The starting design was a 122-residue nanobody (VHH) set against an Lrp/AsnC family transcriptional regulator from Myxococcia, or possibly one domain of it.

Target: MTGAYVLINCSAGKTAEVVRALRRQGLREVRAVAGIYDIVAYVEARTPSQIGDLVVRKIQSLDGIERTMTMVSVRL

Starting design: QVQLVESGGGSVQPGESLRLSCQASGRFLRLNPMAWYRQAPGKQRELVARITPGDSTEYGDSAWGRFTISRDNTRNTVYLQMTSLNVEDTAVYYCNGQELLNSAFWEYRLYWGRGTQVTVSS

A model of the two together, with the target as the first chain:
């Protein structure tokens, strides 16, 4: 399993709606945060390629998302 | 900064065809993947088709076999050719662009058009 943190920026006033939409998509680890980004989500998939696919299909497709950044976990 | 403008929507009867266009400003298409999404009333927005700068394509389940995405870099336009339309294809269709800002961090900016309505009714 590969894990990743996805940092999300939203259109003005859209953060709460996006959090709810992400949770309806089945993402369990979603937090609104204060900082440069608006939301942090944690996702898992079998491969880093599948993480990228998940981000495009389940996250970037949502109304109100303007920017995403994905940080793939590595095992040392 | 990038604008995406959809056109070509309208009302048609079941079985008919329709071609949607999405014009991007600047040279956006040469560098960035483009997609069509749709959203019917009461449903979540779903992928219809995606095309990369290298002309690789991907289709959503509802579009498979009936819709074709293509692009023309000289016109800065992405097309969605829709055939064999049925009532369940009624939705607002949105053009989407995905700009890679930083490959080291997998950082993307997303662009959406305002949408064009497609209505299929008998």
């Amino acid at each position: 399993m590969t894990g990743a943190y996805v940092l999300i920026n939203c259109s003005a006033g859209k953060t709460a709606e996006v959090v709810r939409a992400l949770r309806r998509q089945g993402l369990r680890e979603v937090r609104a945060v204060a900082g440069i980004y608006d939301i942090v989500a944690y996702v898992e998939a079998r491969t880093p390629s599948q993480i990228g696919d998940l981000v495009v299909r389940k996250i970037q497709s949502l109304d109100g998302i303007e920017r995403t950044m994905t940080m793939v976990s590595v095992r040392l | 900064q990038v604008q995406l403008v959809e056109s070509g929507g309208g009302s048609v009867q079941p079985g008919e065809s329709l071609r949607l266009s999405c014009q991007a400003s600047g040279r956006f298409l040469r560098l960035n993947p483009m997609a069509w999404y749709r959203q019917a009333p009461g449903k979540q927005r779903e992928l219809v088709a995606r095309i990369t700068p290298g002309d690789s394509t991907e289709y959503g389940d509802s579009a498979w076999g009936r819709f074709t995405i293509s692009r023309d870099n000289t016109r800065n336009t992405v097309y969605l050719q829709m055939t064999s339309l049925n009532v369940e294809d009624t939705a607002v269709y949105y053009c989407n662009g995905q700009e890679l800002l930083n490959s080291a961090f997998w950082e993307y900016r997303l662009y959406w058009g305002r949408g064009t309505q497609v209505t299929v009714s008998s």

Residues are numbered sequentially along each chain, not by an antibody scheme. The binder's CDR3 ran alongside a target strand, hydrogen bonding backbone to backbone with Glu66, Thr68 and Thr70. CDR2 faced the target helix bearing Asp53 and Arg57, while framework residues met target Gln25, Ser61 and Asp63. All structures and binding effects here were computed, and only experiments could confirm them. Each design was built on, and compared with, the best one so far, called the reference.

L101N+E107R changed two CDR3 residues. Binder Leu101 had rested against target Arg67, while Glu107 had formed a salt bridge with that arginine, touched Met69 and hydrogen bonded to the target's Tyr37. The predicted affinity trailed that of the reference by a wide margin, and the binder could not be placed reliably. Putting a positive charge beside Arg67 was a plausible cause, although the loss of the leucine may also have counted.

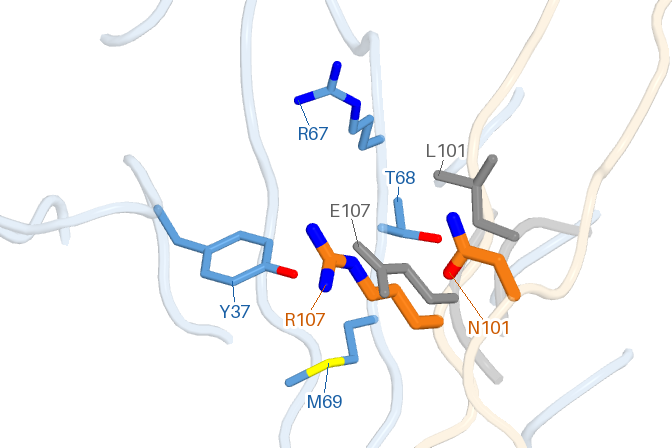
L101N+E107R near target Tyr37, Arg67, Thr68 and Met69, with old side chains gray, new ones orange and target residues blue. Here and below, any dashes link polar atoms that lie close in one sampled model; a bond that most other predictions lack is treated as absent in the text.

G54S added a side chain to a CDR2 glycine that had no lasting contact with the target. What it produced in the model was essentially unaltered binding. The serine also stayed clear of the target, which probably explained the indifference.

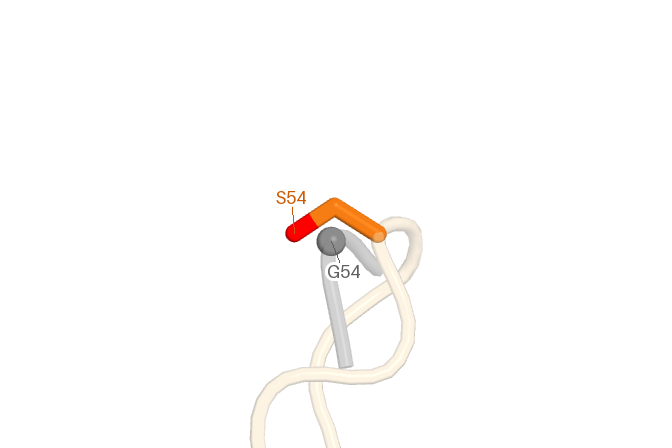
G54S, with no target residue near enough to draw.

S56T added a methyl group to another CDR2 residue lying away from the interface. For this variant, predicted affinity stayed about level. The threonine found no partner either, and the starting design remained the reference.

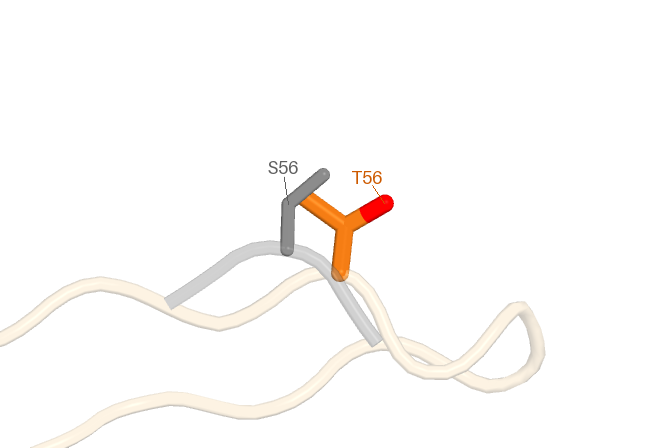
S56T, with no target residue within drawing range.

L101S+L110T made two CDR3 leucines small and polar. Leu101 had touched target Arg67; Leu110 had nestled against Gln60, Ile65 and Glu66, with a backbone hydrogen bond to Glu66. The variant was predicted to be a much weaker binder than the reference, with no dependable binding mode. Lost nonpolar contact was the likely reason, but the two substitutions could not be separated.

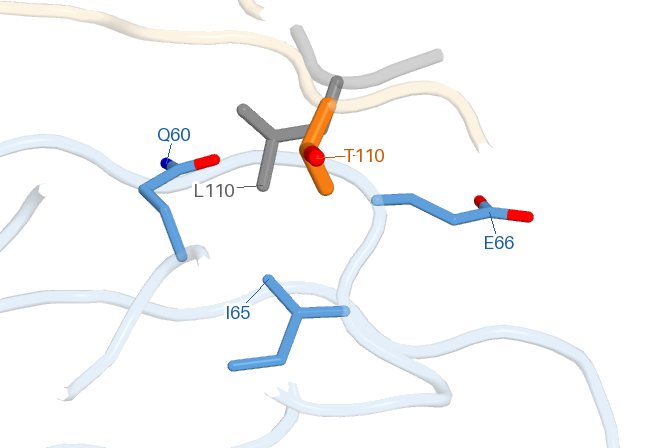
L110T beside target Gln60, Ile65 and Glu66.

F105H+Y108A altered two aromatic residues in CDR3. Phe105 had lain against target Met69 and paired its backbone with Thr70, while Tyr108 had made a backbone hydrogen bond to Thr68. The predicted affinity was about unaltered. His105 only grazed Thr70, and Ala108 kept the bond to Thr68. Neither original ring seemed essential, although opposing effects could have cancelled.

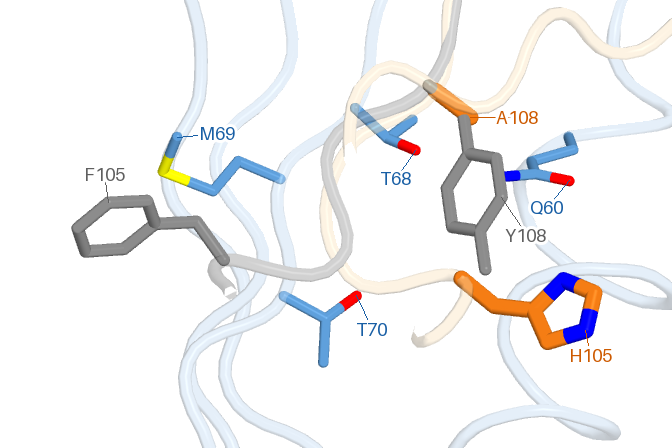
F105H+Y108A with target Gln60, Thr68, Met69 and Thr70.

Y108T changed that tyrosine alone, again at its backbone link to target Thr68. The computed affinity roughly equaled that of the reference. Thr108 preserved the hydrogen bond, as might be expected of a β-branched residue suited to strands. The position appeared to contribute mainly through its backbone.

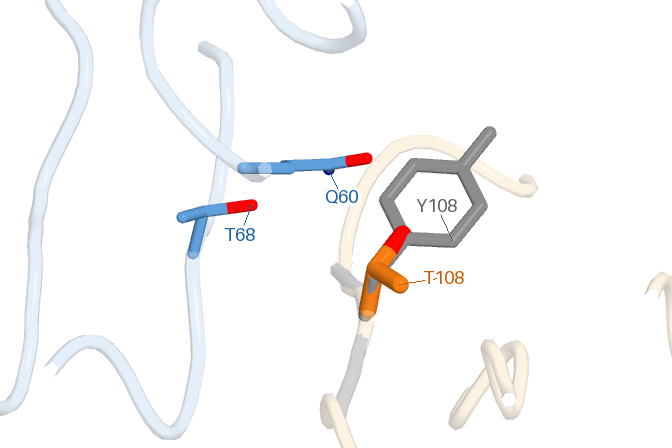
Y108T near target Gln60 and Thr68.

E58L replaced a CDR2 glutamate that had formed a salt bridge with target Arg57 but also sat near the negatively charged Asp53. What it produced was much tighter predicted binding. Leu58 settled against Asp53, Val56 and Arg57, and the framework contacts shifted. The binder's Tyr37 gained a hydrogen bond to the backbone of target Val56 and contact with Gln60, while its Arg45 left Asp63 and bonded to the Ser61 backbone. Relieving charge repulsion and covering a nonpolar patch on the helix apparently outweighed the lost salt bridge. This design became the reference.

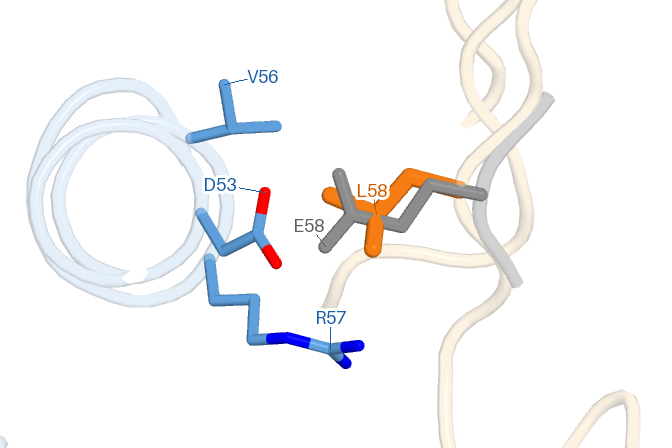
E58L at target Asp53, Val56 and Arg57, with the old binder laid onto the new pose.

E107L+Y108H came next. In the new reference, binder Glu107 lay against target Arg67 and Met69, and Tyr108 still paired with Thr68. For this variant, predicted affinity fell. Leu107 kept only the Met69 contact, while His108 held the backbone bond. Binder Arg109 came to rest on Arg67 as Leu101 left it, and Gln98 lost its hydrogen bond to target Gln60. Since position 108 had accepted smaller residues, removing the acid near Arg67 was the more likely cause, though it was not isolated.

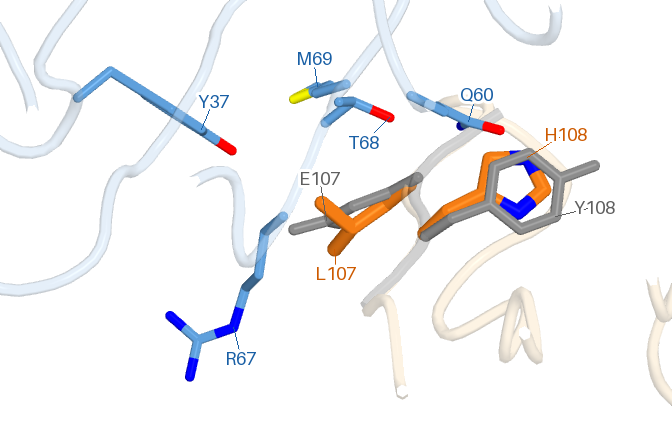
E107L+Y108H with target Tyr37, Gln60, Arg67, Thr68 and Met69.

L58T+W106H changed the leucine covering target Asp53, Val56 and Arg57, together with a CDR3 tryptophan that touched Pro48, Thr70 and Val72 and paired its backbone with Thr70. The variant was modelled as a weaker binder than the reference. Thr58 merely brushed Asp53 and Arg57, and His106 retained only the backbone bond. Binder Tyr37 lost contact with target Gln60, although Gln44 regained a hydrogen bond to Gln25. Both substitutions removed nonpolar surface, so either could have been responsible.

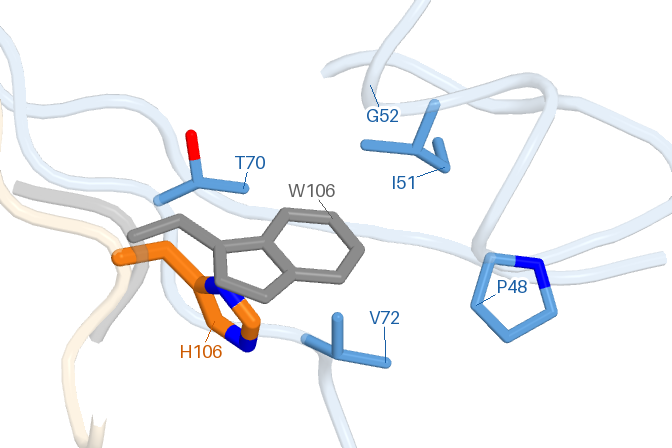
W106H near target Pro48, Ile51, Gly52, Thr70 and Val72.

R50N+W106Q replaced a CDR2 arginine that leaned on target Val56, along with the same tryptophan at Pro48, Thr70 and Val72. The predicted affinity improved. Asn50 still touched Val56, and Gln106 kept the backbone bond to Thr70 without the ring's other contacts. Binder Gln98 lost its hydrogen bond to target Gln60. These contacts did not explain the gain. Removing a positive charge near the helix carrying Arg57 might have helped, but neither substitution could be credited alone. Both joined E58L in the new reference.

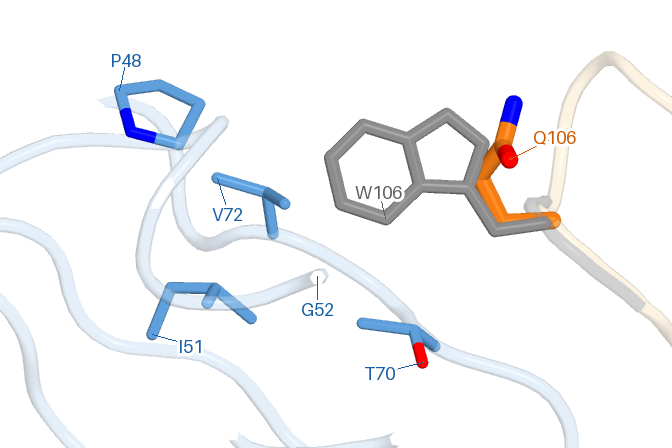
W106Q near target Pro48, Ile51, Gly52, Thr70 and Val72.

R109E reversed the charge of a CDR3 arginine that sat close to the similarly charged target Arg67. The predicted affinity about equaled that of the reference. Glu109 did form a salt bridge with Arg67, but exposed ion pairs often gain little over their interactions with water, and binder Glu107 already supplied a countercharge. The substitution was not carried forward.

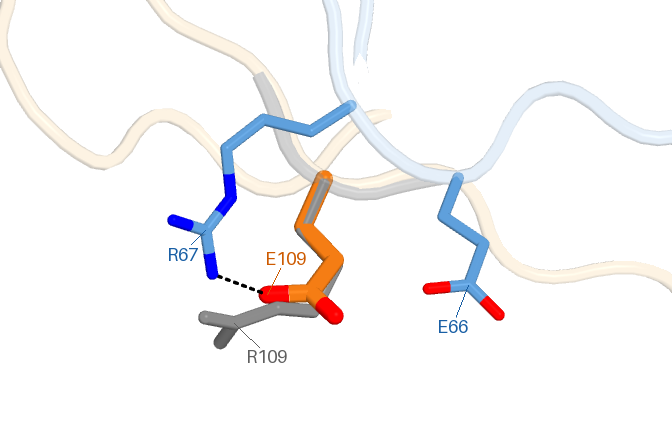
R109E beside target Glu66 and Arg67.

L58T, this time alone, shortened the leucine that now rested on target Asp53 and Val56. What it produced was weaker predicted binding. Thr58 hydrogen bonded to Asp53 but no longer covered Val56. This suggested that nonpolar contact was worth more here than a polar bond, and that L58T could have accounted for the earlier decline with L58T+W106H.

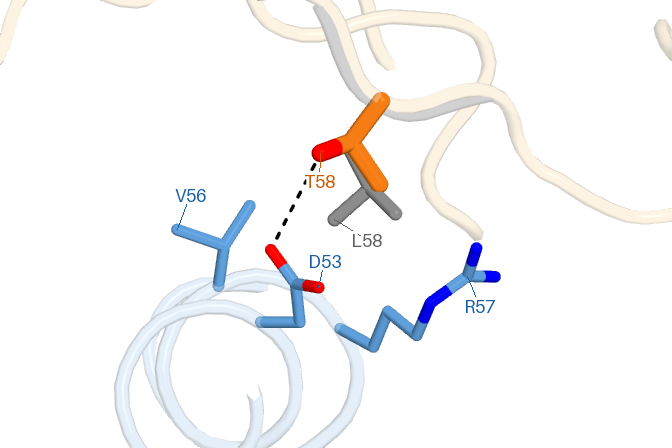
L58T facing target Asp53, Val56 and Arg57.

Q106H changed a binder residue whose link to the target was its backbone bond with Thr70. For this variant, computed affinity stayed about level. His106 made the same bond, suggesting that the choice between these polar side chains mattered little.

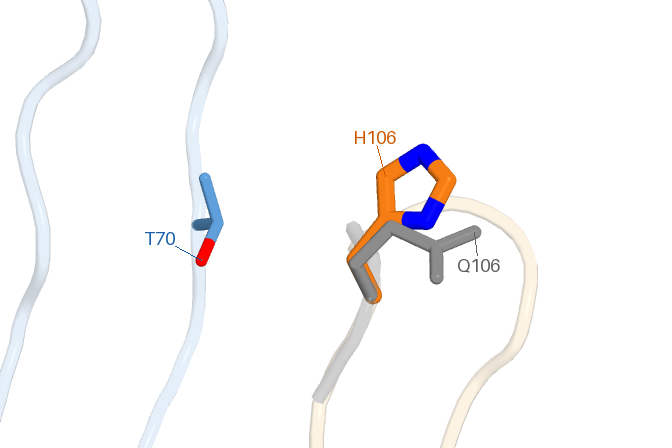
Q106H next to target Thr70.

Q98Y+E107M altered both ends of the CDR3 contact region. Gln98 had only skimmed target Val56 and Gln60. Glu107, in this reference, had a salt bridge to Arg67, a hydrogen bond to the target's Tyr37 and contact with Met69. The variant was predicted to be a far weaker binder. Tyr98 leaned on Gln60, while Met107 kept just the Met69 contact. Methionine could not reproduce the acid's polar interactions, which probably hurt, though the bulkier tyrosine may have contributed.

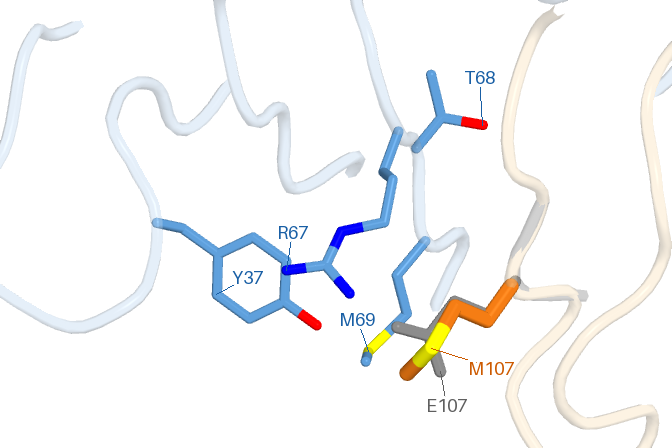
E107M with target Tyr37, Arg67, Thr68 and Met69.

N50L+E107G exchanged the asparagine on target Val56 for leucine and removed the side chain that linked target Tyr37, Arg67 and Met69. The predicted affinity was severely compromised. Leu50 still touched Val56, but Gly107 made only glancing contact with Thr68 and Met69. Binder Gln98 regained its bond to Gln60, and Arg109 moved against Arg67. The lost glutamate, perhaps with added flexibility in the paired strand, seemed the likelier cause, though N50L was not tested alone.

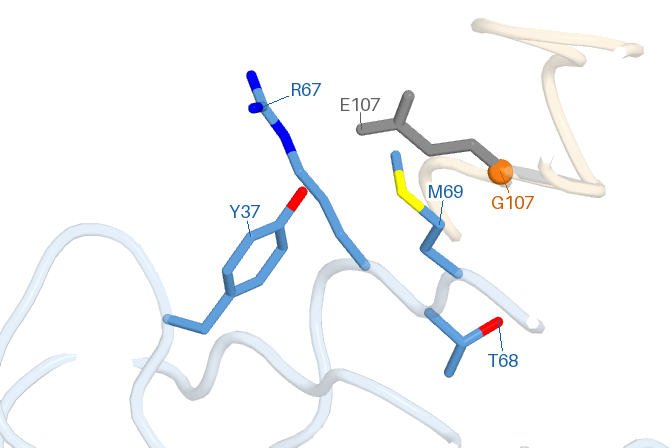
E107G with target Tyr37, Arg67, Thr68 and Met69.

F105I+E107R changed both binder residues lying on target Met69: Phe105, which also paired with Thr70, and Glu107, the partner of target Arg67 and Tyr37. The computed affinity trailed that of the reference by far. Both new side chains touched Met69, but Ile105 lost the backbone bond, and Arg107 brought a positive charge close to Arg67. Binder Leu101 left that arginine, Arg109 moved against it, and Gln98 settled on Gln60. Repulsion in place of a salt bridge was a plausible explanation, possibly compounded by frayed strand pairing.

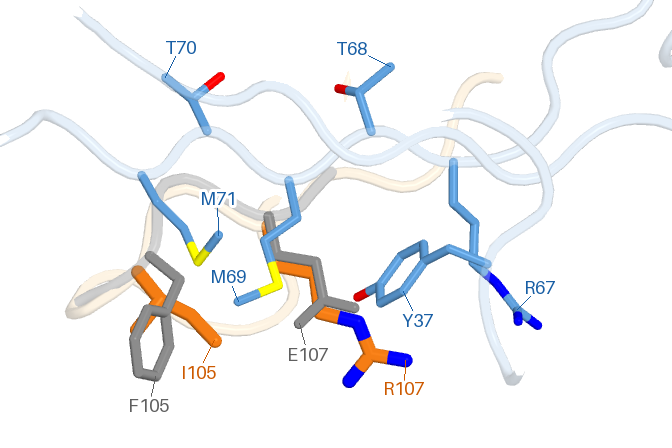
F105I+E107R with target Tyr37, Arg67, Thr68, Met69, Thr70 and Met71.

L58F+L110I substituted other nonpolar residues for two leucines, one on target Asp53 and Val56, the other against Gln60, Ile65 and Glu66. What the pair produced was much weaker predicted binding, and the model gave no trustworthy arrangement of the complex. With no contacts to inspect, the cause remained open. The phenyl ring may have been too large, or isoleucine's branch may have fitted poorly.

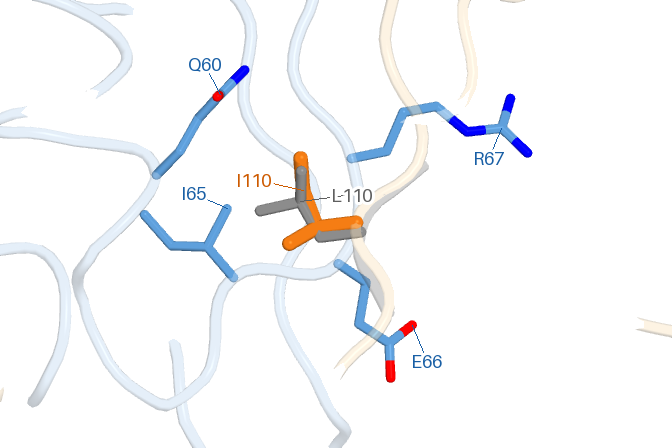
L110I beside target Gln60, Ile65, Glu66 and Arg67.

Y108W enlarged the binder residue paired with target Thr68. For this variant, predicted affinity fell steeply. The backbone bond survived, but binder Leu58 came off target Val56, Arg45 exchanged its hydrogen bond to Ser61 for simple contact, and Gln44 bonded to target Arg24. Because alanine and threonine had been tolerated here, the indole's bulk may have nudged the binder out of its seat on the helix.

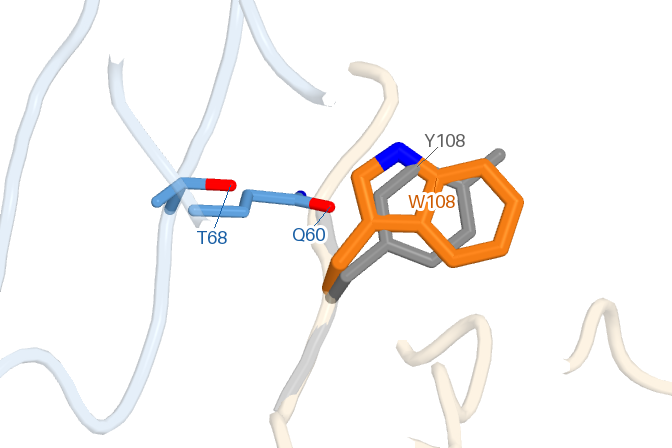
Y108W near target Gln60 and Thr68.

E107I+Y108V put β-branched nonpolar residues in place of the glutamate engaging target Tyr37, Arg67 and Met69 and the tyrosine paired with Thr68. The variant was expected to be a weaker binder than the reference. Val108 kept the backbone bond, Ile107 touched only Met69, and binder Arg109 again lay against Arg67. As the similarly shaped threonine had been neutral at 108, losing the glutamate was the more probable cause.

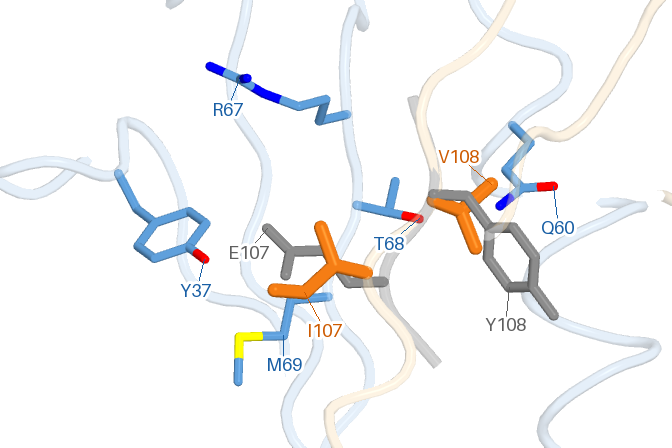
E107I+Y108V with target Tyr37, Gln60, Arg67, Thr68 and Met69.

The best design overall carried R50N+E58L+W106Q. It was predicted to bind far better than the starting design, and its interface was modelled with confidence.

Final design: QVQLVESGGGSVQPGESLRLSCQASGRFLRLNPMAWYRQAPGKQRELVANITPGDSTLYGDSAWGRFTISRDNTRNTVYLQMTSLNVEDTAVYYCNGQELLNSAFQEYRLYWGRGTQVTVSS

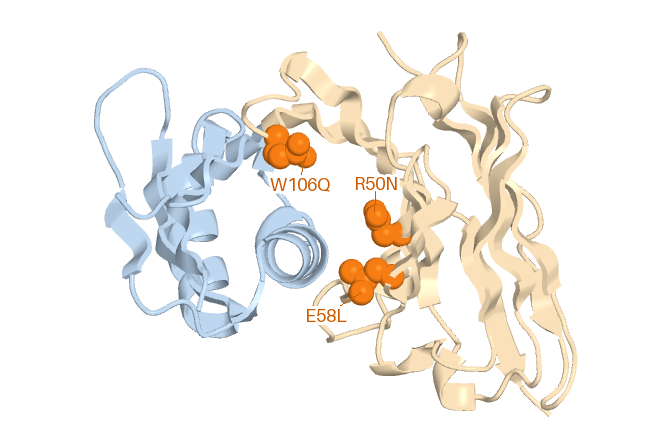
The final complex, with the target pale blue, the binder pale orange and side chains that differ from the start shown as orange spheres.

The predictions favored a binder that paired CDR3 with the target strand at Glu66, Thr68 and Thr70 while covering the helix around Val56. On the helix side, they favored leucine at binder position 58 over glutamate or threonine. It was supported by binder Tyr37, Leu47 and Asn50, with Arg45 and Tyr59 making hydrogen bonds to target Ser61 and Arg57, respectively. Asn50 and Gln106 were favored as a pair.

On the strand side, the predictions favored glutamate at 107, facing target Arg67 and Tyr37. Every design lacking it fared worse, although each also carried another substitution. The same caveat applied to keeping Leu101 on Arg67 and Leu110 against Gln60, Ile65 and Glu66. Positions 106 and 108 appeared to work mainly through their backbones, accepting glutamine or histidine at 106 and tyrosine or smaller residues at 108. Position 105 tolerated histidine in one pairing, and neither an acid at 109 nor small changes at 54 and 56 offered a gain. The predictions argued for avoiding an acidic or small polar residue at 58, a neutral or positive residue at 107, and tryptophan at 108.